The target is the PDZ domain of a probable periplasmic DegP-like serine endoprotease from Chlamydia pneumoniae. Its binding site spans strands, helices and loops, mixing nonpolar side chains with polar and charged ones.

Target sequence: QLIRDGQVTRGFLGVTLQPIDAELAACYKLEKVYGALVTDVVKGSPADKAGLKQEDVIIAYNGKEVDSLSMFRNAVSLMNPDTRIVLKVVRE

Starting 94-residue minibinder: MEELFKEIKDEFEDKFEELVLRQLDKIDKKKKLNDNDEFLIQIMADQVSDELSDPLKKAIRKKVSKKDFPKLYTRITRYFSRQARKKIKKALNQ

Predicted structure:
Amino acid sequence: QLIRDGQVTRGFLGVTLQPIDAELAACYKLEKVYGALVTDVVKGSPADKAGLKQEDVIIAYNGKEVDSLSMFRNAVSLMNPDTRIVLKVVRE
Amino acid sequence: MEELFKEIKDEFEDKFEELVLRQLDKIDKKKKLNDNDEFLIQIMADQVSDELSDPLKKAIRKKVSKKDFPKLYTRITRYFSRQARKKIKKALNQ
């Protein structure tokens, strides 16, 4: 597991995310069905600057577990600009 | 794997274009938006990706093992997400 640190710009992190279902959780050997799969990182975005890569699975943000993609997207959208966000990721 | 990528990409091209047009139809009728609004472009592209997710998983599952599934799924999702952002951004500049 890796810790990544960055700042949010206008509620924008710069990742394309997909939900983790049972099939993907098994593929990535997650302990349960949770998290958000990173499928793309926008160049120059906060996520890019924080070192996120394709196929990272975001499992927590600021100490809070990512139970669903909708929950994570909503949380990011409500953050003030320049808010610090610390992501816990699973990377193979 | 390149051949499978092209096969699935081609299979979903028409559905992808339909979904992009649906997103653009929602915006064009309501107001002009800043063409550099990365937040709005991401939201619209996310909607397209969300609607493609389950059909893509079904199609890929039929063609590859569990070992290869995440790499092909991620690659195809990345492709359509980038194309959606590109097409949406271009349309908002018109």
């Amino acid at each position: 597991q890796l810790i990544r640190d960055g700042q949010v710009t206008r509620g924008f992190l710069g990742v394309t995310l997909q939900p983790i279902d049972a099939e993907l959780a098994a593929c990535y050997k997650l302990e349960k069905v949770y998290g958000a799969l990173v499928t793309d990182v926008v160049k120059g975005s906060p996520a890019d600057k924080a070192g996120l890569k394709q196929e990272d699975v975001i499992i927590a943000y600021n100490g809070k577990e990512v139970d669903s993609l909708s929950m994570f997207r909503n949380a990011v959208s409500l953050m003030n600009p320049d808010t610090r966000i610390v992501l816990k990721v699973v990377r193979e | 794997m390149e051949e499978l990528f092209k096969e699935i990409k081609d299979e979903f091209e028409d559905k992808f274009e339909e979904l992009v047009l649906r997103q653009l139809d929602k915006i064009d009728k309501k107001k002009k938006l800043n063409d550099n609004d990365e937040f709005l472009i991401q939201i619209m592209a996310d909607q397209v990706s969300d609607e493609l997710s389950d059909p893509l998983k079904k199609a890929i599952r039929k063609k590859v093992s569990k070992k290869d599934f995440p790499k092909l799924y991620t690659r195809i999702t990345r492709y359509f997400s980038r194309q959606a952002r590109k097409k949406i951004k271009k349309a908002l500049n018109q």

The binder meets this site with helices 2 and 3. Every structure and binding change described here comes from computation rather than experiment. Each step mutates the reference, the best design so far, and is compared with it.

## Step 1: T74V

In which direction does T74V shift affinity? Upward; predicted affinity rises. On helix 3, valine keeps threonine's contacts with target T39 and E55 and adds target L37. Replacing a hydroxyl with a methyl probably suits that nonpolar neighbour without adding bulk. Although binder Q42 loses contact with target F12, this becomes the reference.

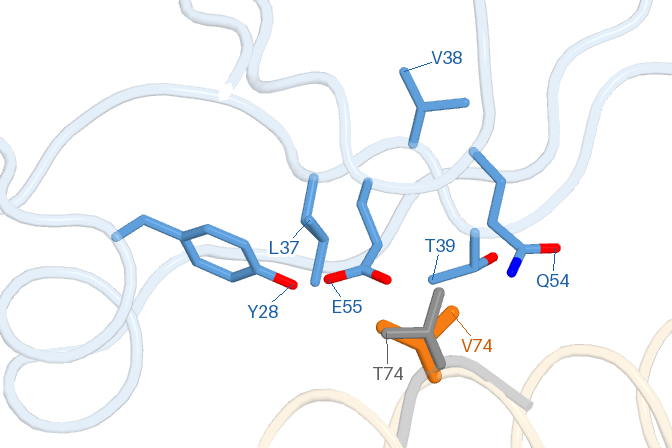
T74V near target L37, T39 and E55, with the old side chain gray, the new one orange and target residues blue. Throughout, dashed lines are the polar contacts of just the one model drawn; only those that persist from model to model count as bonds in the text.

## Step 2: D35H

Does the D35H variant gain or lose affinity? Neither; modelled affinity is about the same. This loop aspartate only grazes target R10, and histidine finds no lasting partner, so little seems at stake. The reference stays.

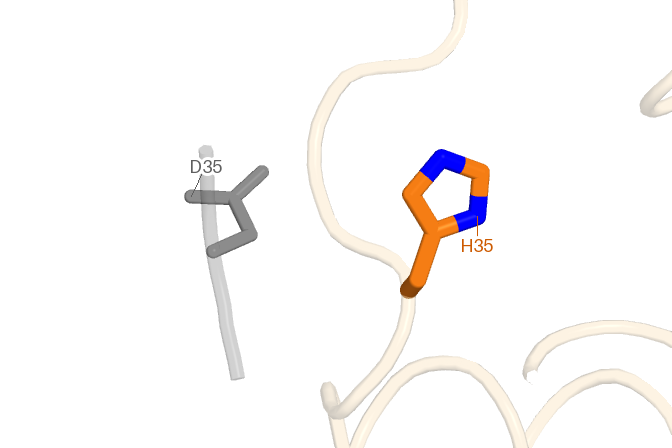
D35H, with the old binder overlaid on the new pose and no target residue near enough to draw.

## Step 3: F39L, R61H, V74H, R85I

Would these four mutations make binding worse or better? Far worse, by prediction, so none is kept. Binder L39 and H61 still meet target S77 and E23, respectively. H74 hydrogen-bonds to the backbone of target T39 but loses target L37, while I85 gives up a salt bridge to target D40 and a hydrogen bond to target T16. These losses may matter, but no single mutation can be blamed.

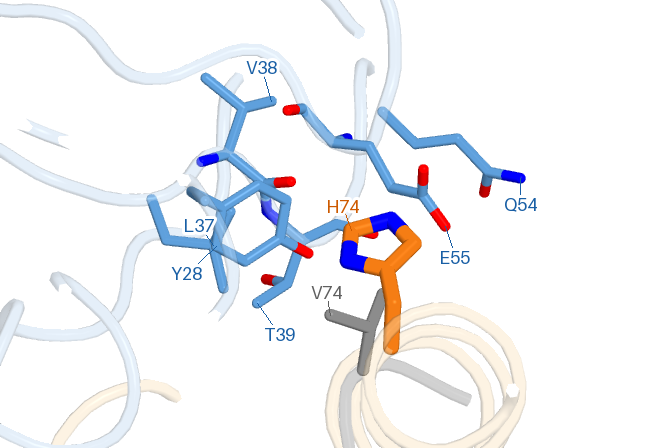
V74H near target L37, T39, Q54 and E55.

## Step 4: D50L, V74A

How do D50L and V74A affect the bound state? It is predicted to be greatly destabilised, and both are dropped. On helix 2, leucine trades a salt bridge with target R73 for contact with target P19. Alanine meets target Q54 but loses valine's three partners. The missing charge, the thinner packing or both could be responsible.

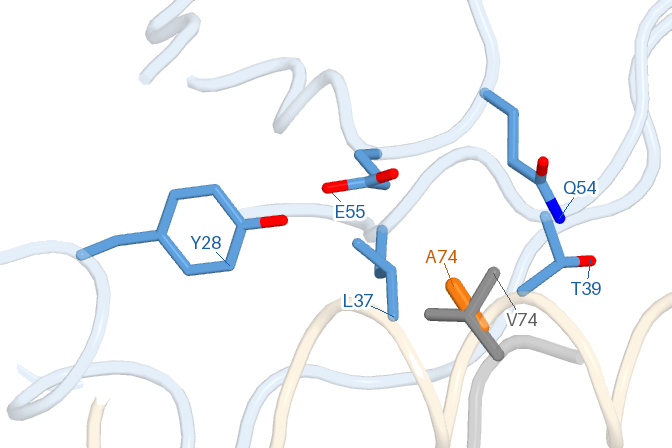
V74A near target L37, T39, Q54 and E55.

## Step 5: R82S

What does R82S do to affinity? It lowers the computed affinity. This helix 3 arginine rests against target D40 and forms a salt bridge with it. Serine, short and uncharged, makes no stable contact, which probably explains the drop. The reference keeps R82.

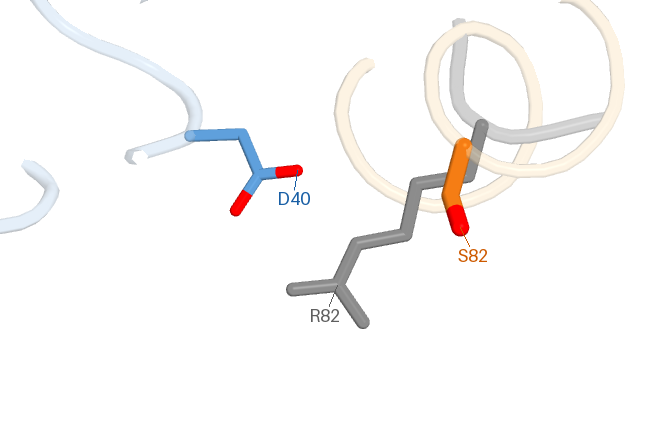
R82S beside target D40.

## Step 6: K57N, K71R, V74A, R85Y

Which way do these four mutations shift affinity? Downward; predicted affinity drops sharply, and all are discarded. In the reference, binder K57, K71 and R85 pair with target D21, E55 and D40, respectively. The variant removes two of those charges and shrinks V74, but it cannot be placed reliably on the target, so its contacts are unknown.

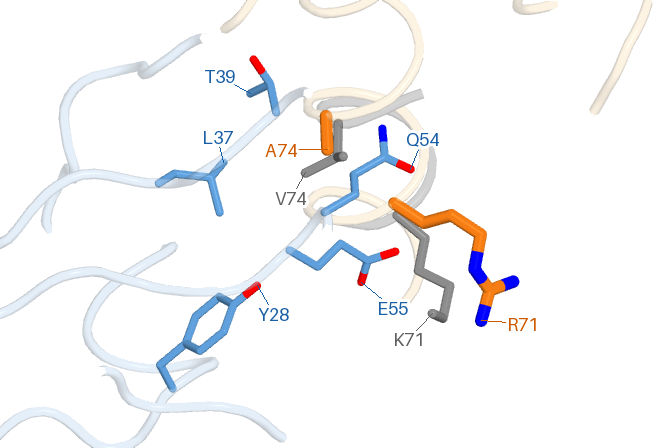
V74A and K71R with target Y28, L37, T39 and E55.

## Step 7: P70G

Does the P70G variant gain or lose affinity? Neither; predicted affinity is roughly conserved. Proline, on helix 3, lies against target C27 and Y28, which glycine merely brushes. Its packing appears dispensable, and the reference is unchanged.

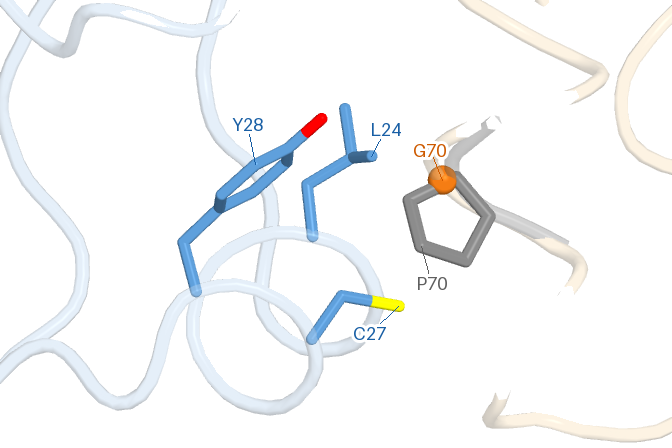
P70G near target L24, C27 and Y28.

## Step 8: F39V, F69M

Would F39V with F69M make binding worse or better? Neither, as modelled, so the reference stands. Binder position 39 shifts from target S77 to G11, while position 69 keeps target E23 but loses L24. These nonpolar replacements seem tolerated together.

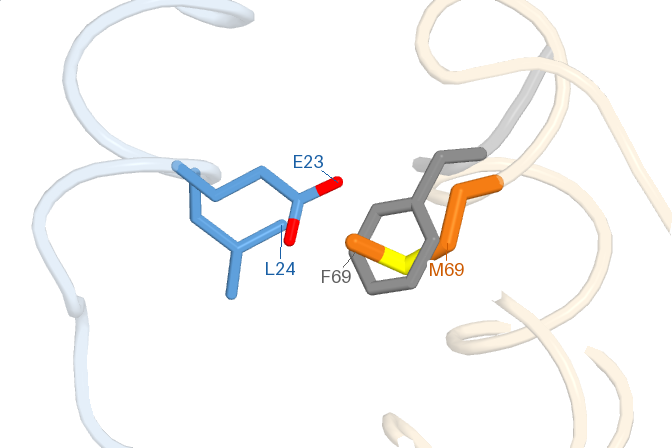
F69M beside target E23 and L24.

## Step 9: S53G, P70V

How would you characterise the impact of S53G and P70V? The modelled bound state is stabilised, and both enter the reference. Glycine gives up a hydrogen bond to target Q18. Valine keeps target C27 and Y28 and adds E55, while binder K66 also reaches target C27. Broader packing may explain the gain, though neither mutation is tested alone.

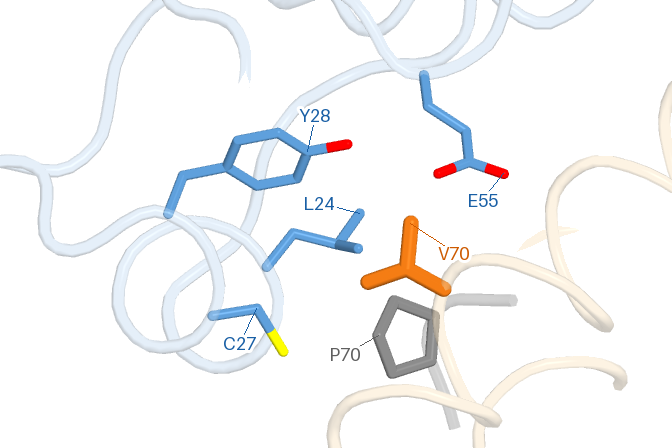
P70V near target C27, Y28 and E55.

## Step 10: F69L, R78H

What do F69L and R78H do to affinity? They lower predicted affinity and are not kept. Binder position 69 moves from target L24 to E23. Histidine at 78 still touches target D40 but loses arginine's contact and hydrogen bond with target Q54. Either change could carry the cost.

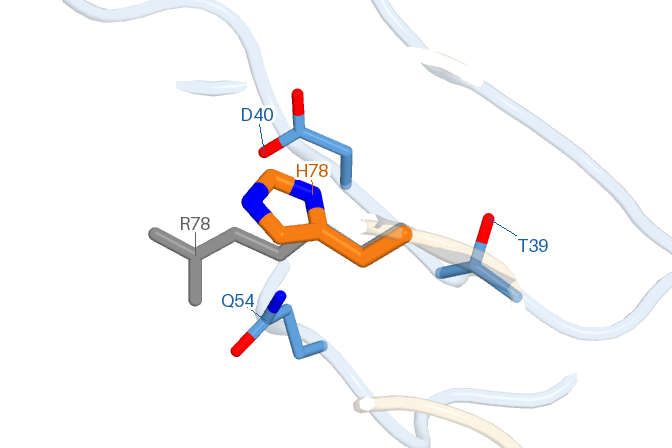
R78H near target T39, D40 and Q54.

## Step 11: S49T, K57R

In which direction do S49T and K57R shift affinity? Upward, by prediction, and both helix 2 mutations carry forward. Threonine loses a backbone hydrogen bond to target Q18, arginine preserves lysine's salt bridge with target D21, and binder T77 gains contact with target T39. Arginine's broad charged group suits an aspartate, but the contacts do not clearly explain the gain.

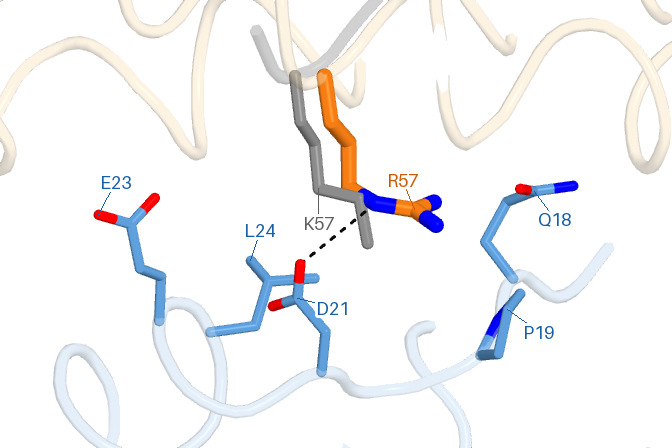
K57R near target Q18, D21 and L24.

## Step 12: T77M, A84G

Does the variant with T77M and A84G gain or lose affinity? Neither; computed affinity barely moves. Methionine lies against target Q18 and T39 as threonine does, and binder position 84 has no lasting target contact before or after. Neither mutation is kept.

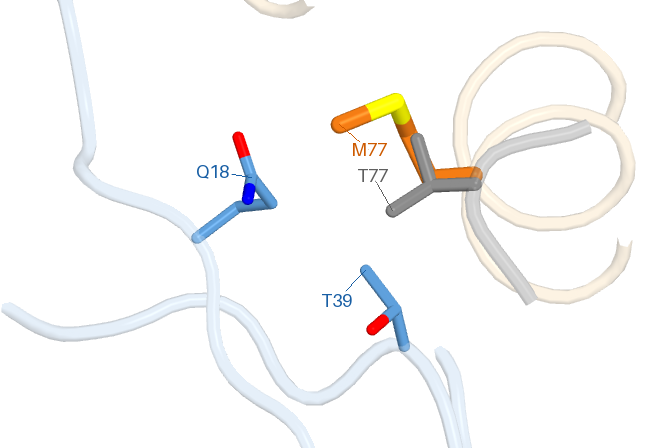
T77M beside target Q18 and T39.

## Step 13: R78G, R82Q

Would R78G with R82Q make binding worse or better? Neither, as predicted, and the reference stays. Glycine loses the hydrogen bond to target Q54, while glutamine replaces the salt bridge to target D40 with a hydrogen bond and packing. Unlike serine in step 5, it still reaches that aspartate. New contacts elsewhere, including a hydrogen bond from binder S81 to target T16, may also compensate.

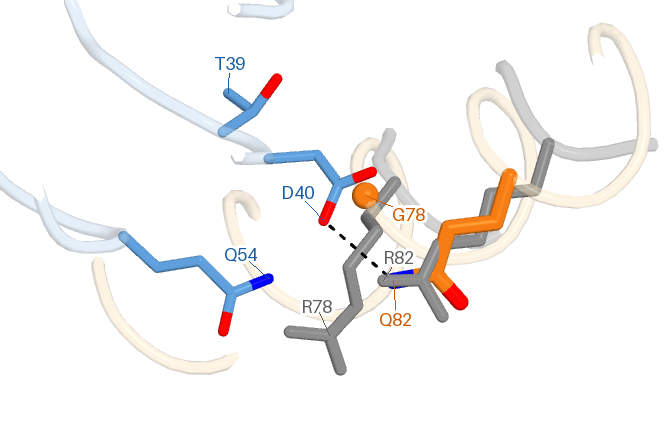
R78G and R82Q near target T39, D40 and Q54.

## Step 14: Q42R, I60V, T77M, K89R

How do these four mutations affect the bound state? It is predicted to be stabilised, and all join the reference. Binder position 42 goes from skimming target T16 to resting on target F12, whose aromatic ring can suit arginine. M77 keeps threonine's partners, positions 60 and 89 make no lasting target contact, and binder F69 gains target C27. No mutation can be credited alone.

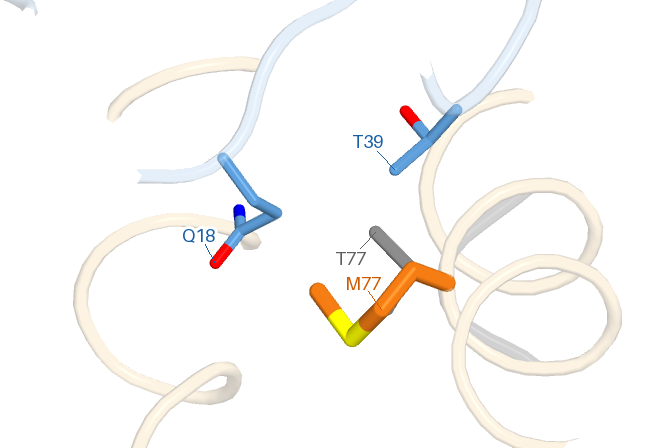
T77M with target Q18 and T39.

## Step 15: L33K, R42Q

What do L33K and R42Q do to affinity? Nothing meaningful; expected affinity holds steady, and the reference remains. Binder loop position 33 has no stable partner either way, and glutamine at 42 only grazes target F12. This suggests that arginine's contact with that ring does not by itself explain step 14.

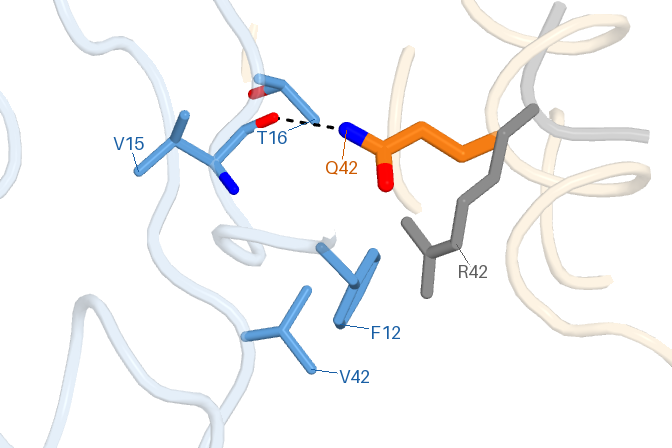
R42Q near target F12, V15 and T16.

## Step 16: R61F, V74L

Which way do R61F and V74L shift affinity? Downward; predicted affinity drops, and neither is kept. Phenylalanine touches target E23 but cannot retain the salt bridge. Leucine keeps target L37, T39 and E55 but loses Q54, while binder V70 and M77 lose target E55 and T39, respectively. Lost charge and added bulk are both plausible causes.

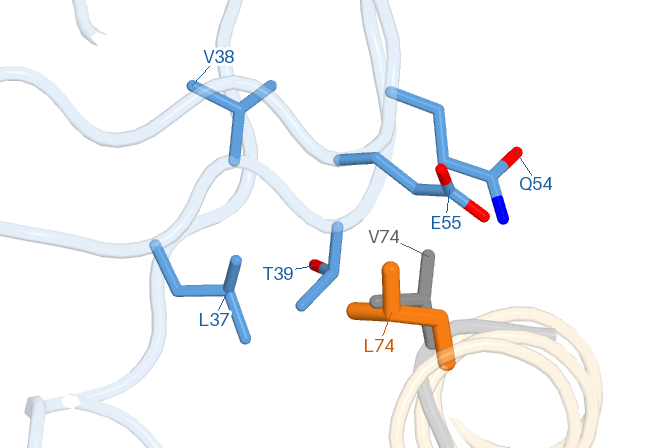
V74L near target L37, T39, Q54 and E55.

## What this target wants

The best design comes from step 14 and is predicted to bind far better than the start. It carries Q42R, S49T, S53G, K57R, I60V, P70V, T74V, T77M and K89R.

Final sequence: MEELFKEIKDEFEDKFEELVLRQLDKIDKKKKLNDNDEFLIRIMADQVTDELGDPLRKAVRKKVSKKDFVKLYVRIMRYFSRQARKKIRKALNQ

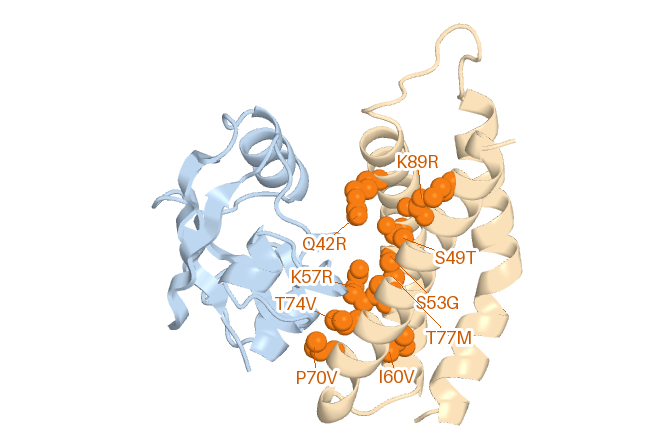
The final complex, with the target pale blue, the binder pale orange and side chains that differ from the start as orange spheres.

The predictions favor compact nonpolar packing from helix 3. The clearest case is binder V74 against target L37 and T39, the only gain traced to a single mutation. Nearby, binder F69, V70 and Y73 cover target L24, C27, Y28 and L37, although position 70 tolerates glycine.

They also favor complementary charges around this patch: binder R57 and R61 facing target D21 and E23, binder R82 and R85 facing target D40, and binder D46 and D50 facing target R73. Of these, only position 82 is tested alone, and it appears to need a polar side chain long enough to reach its partner. Binder positions 35, 39, 42 and 77 look more permissive.

The predictions argue against serine at 82. More tentatively, because these mutations come in groups, they argue against alanine, histidine or leucine at 74 and against removing the charges at 50, 57, 61 or 85.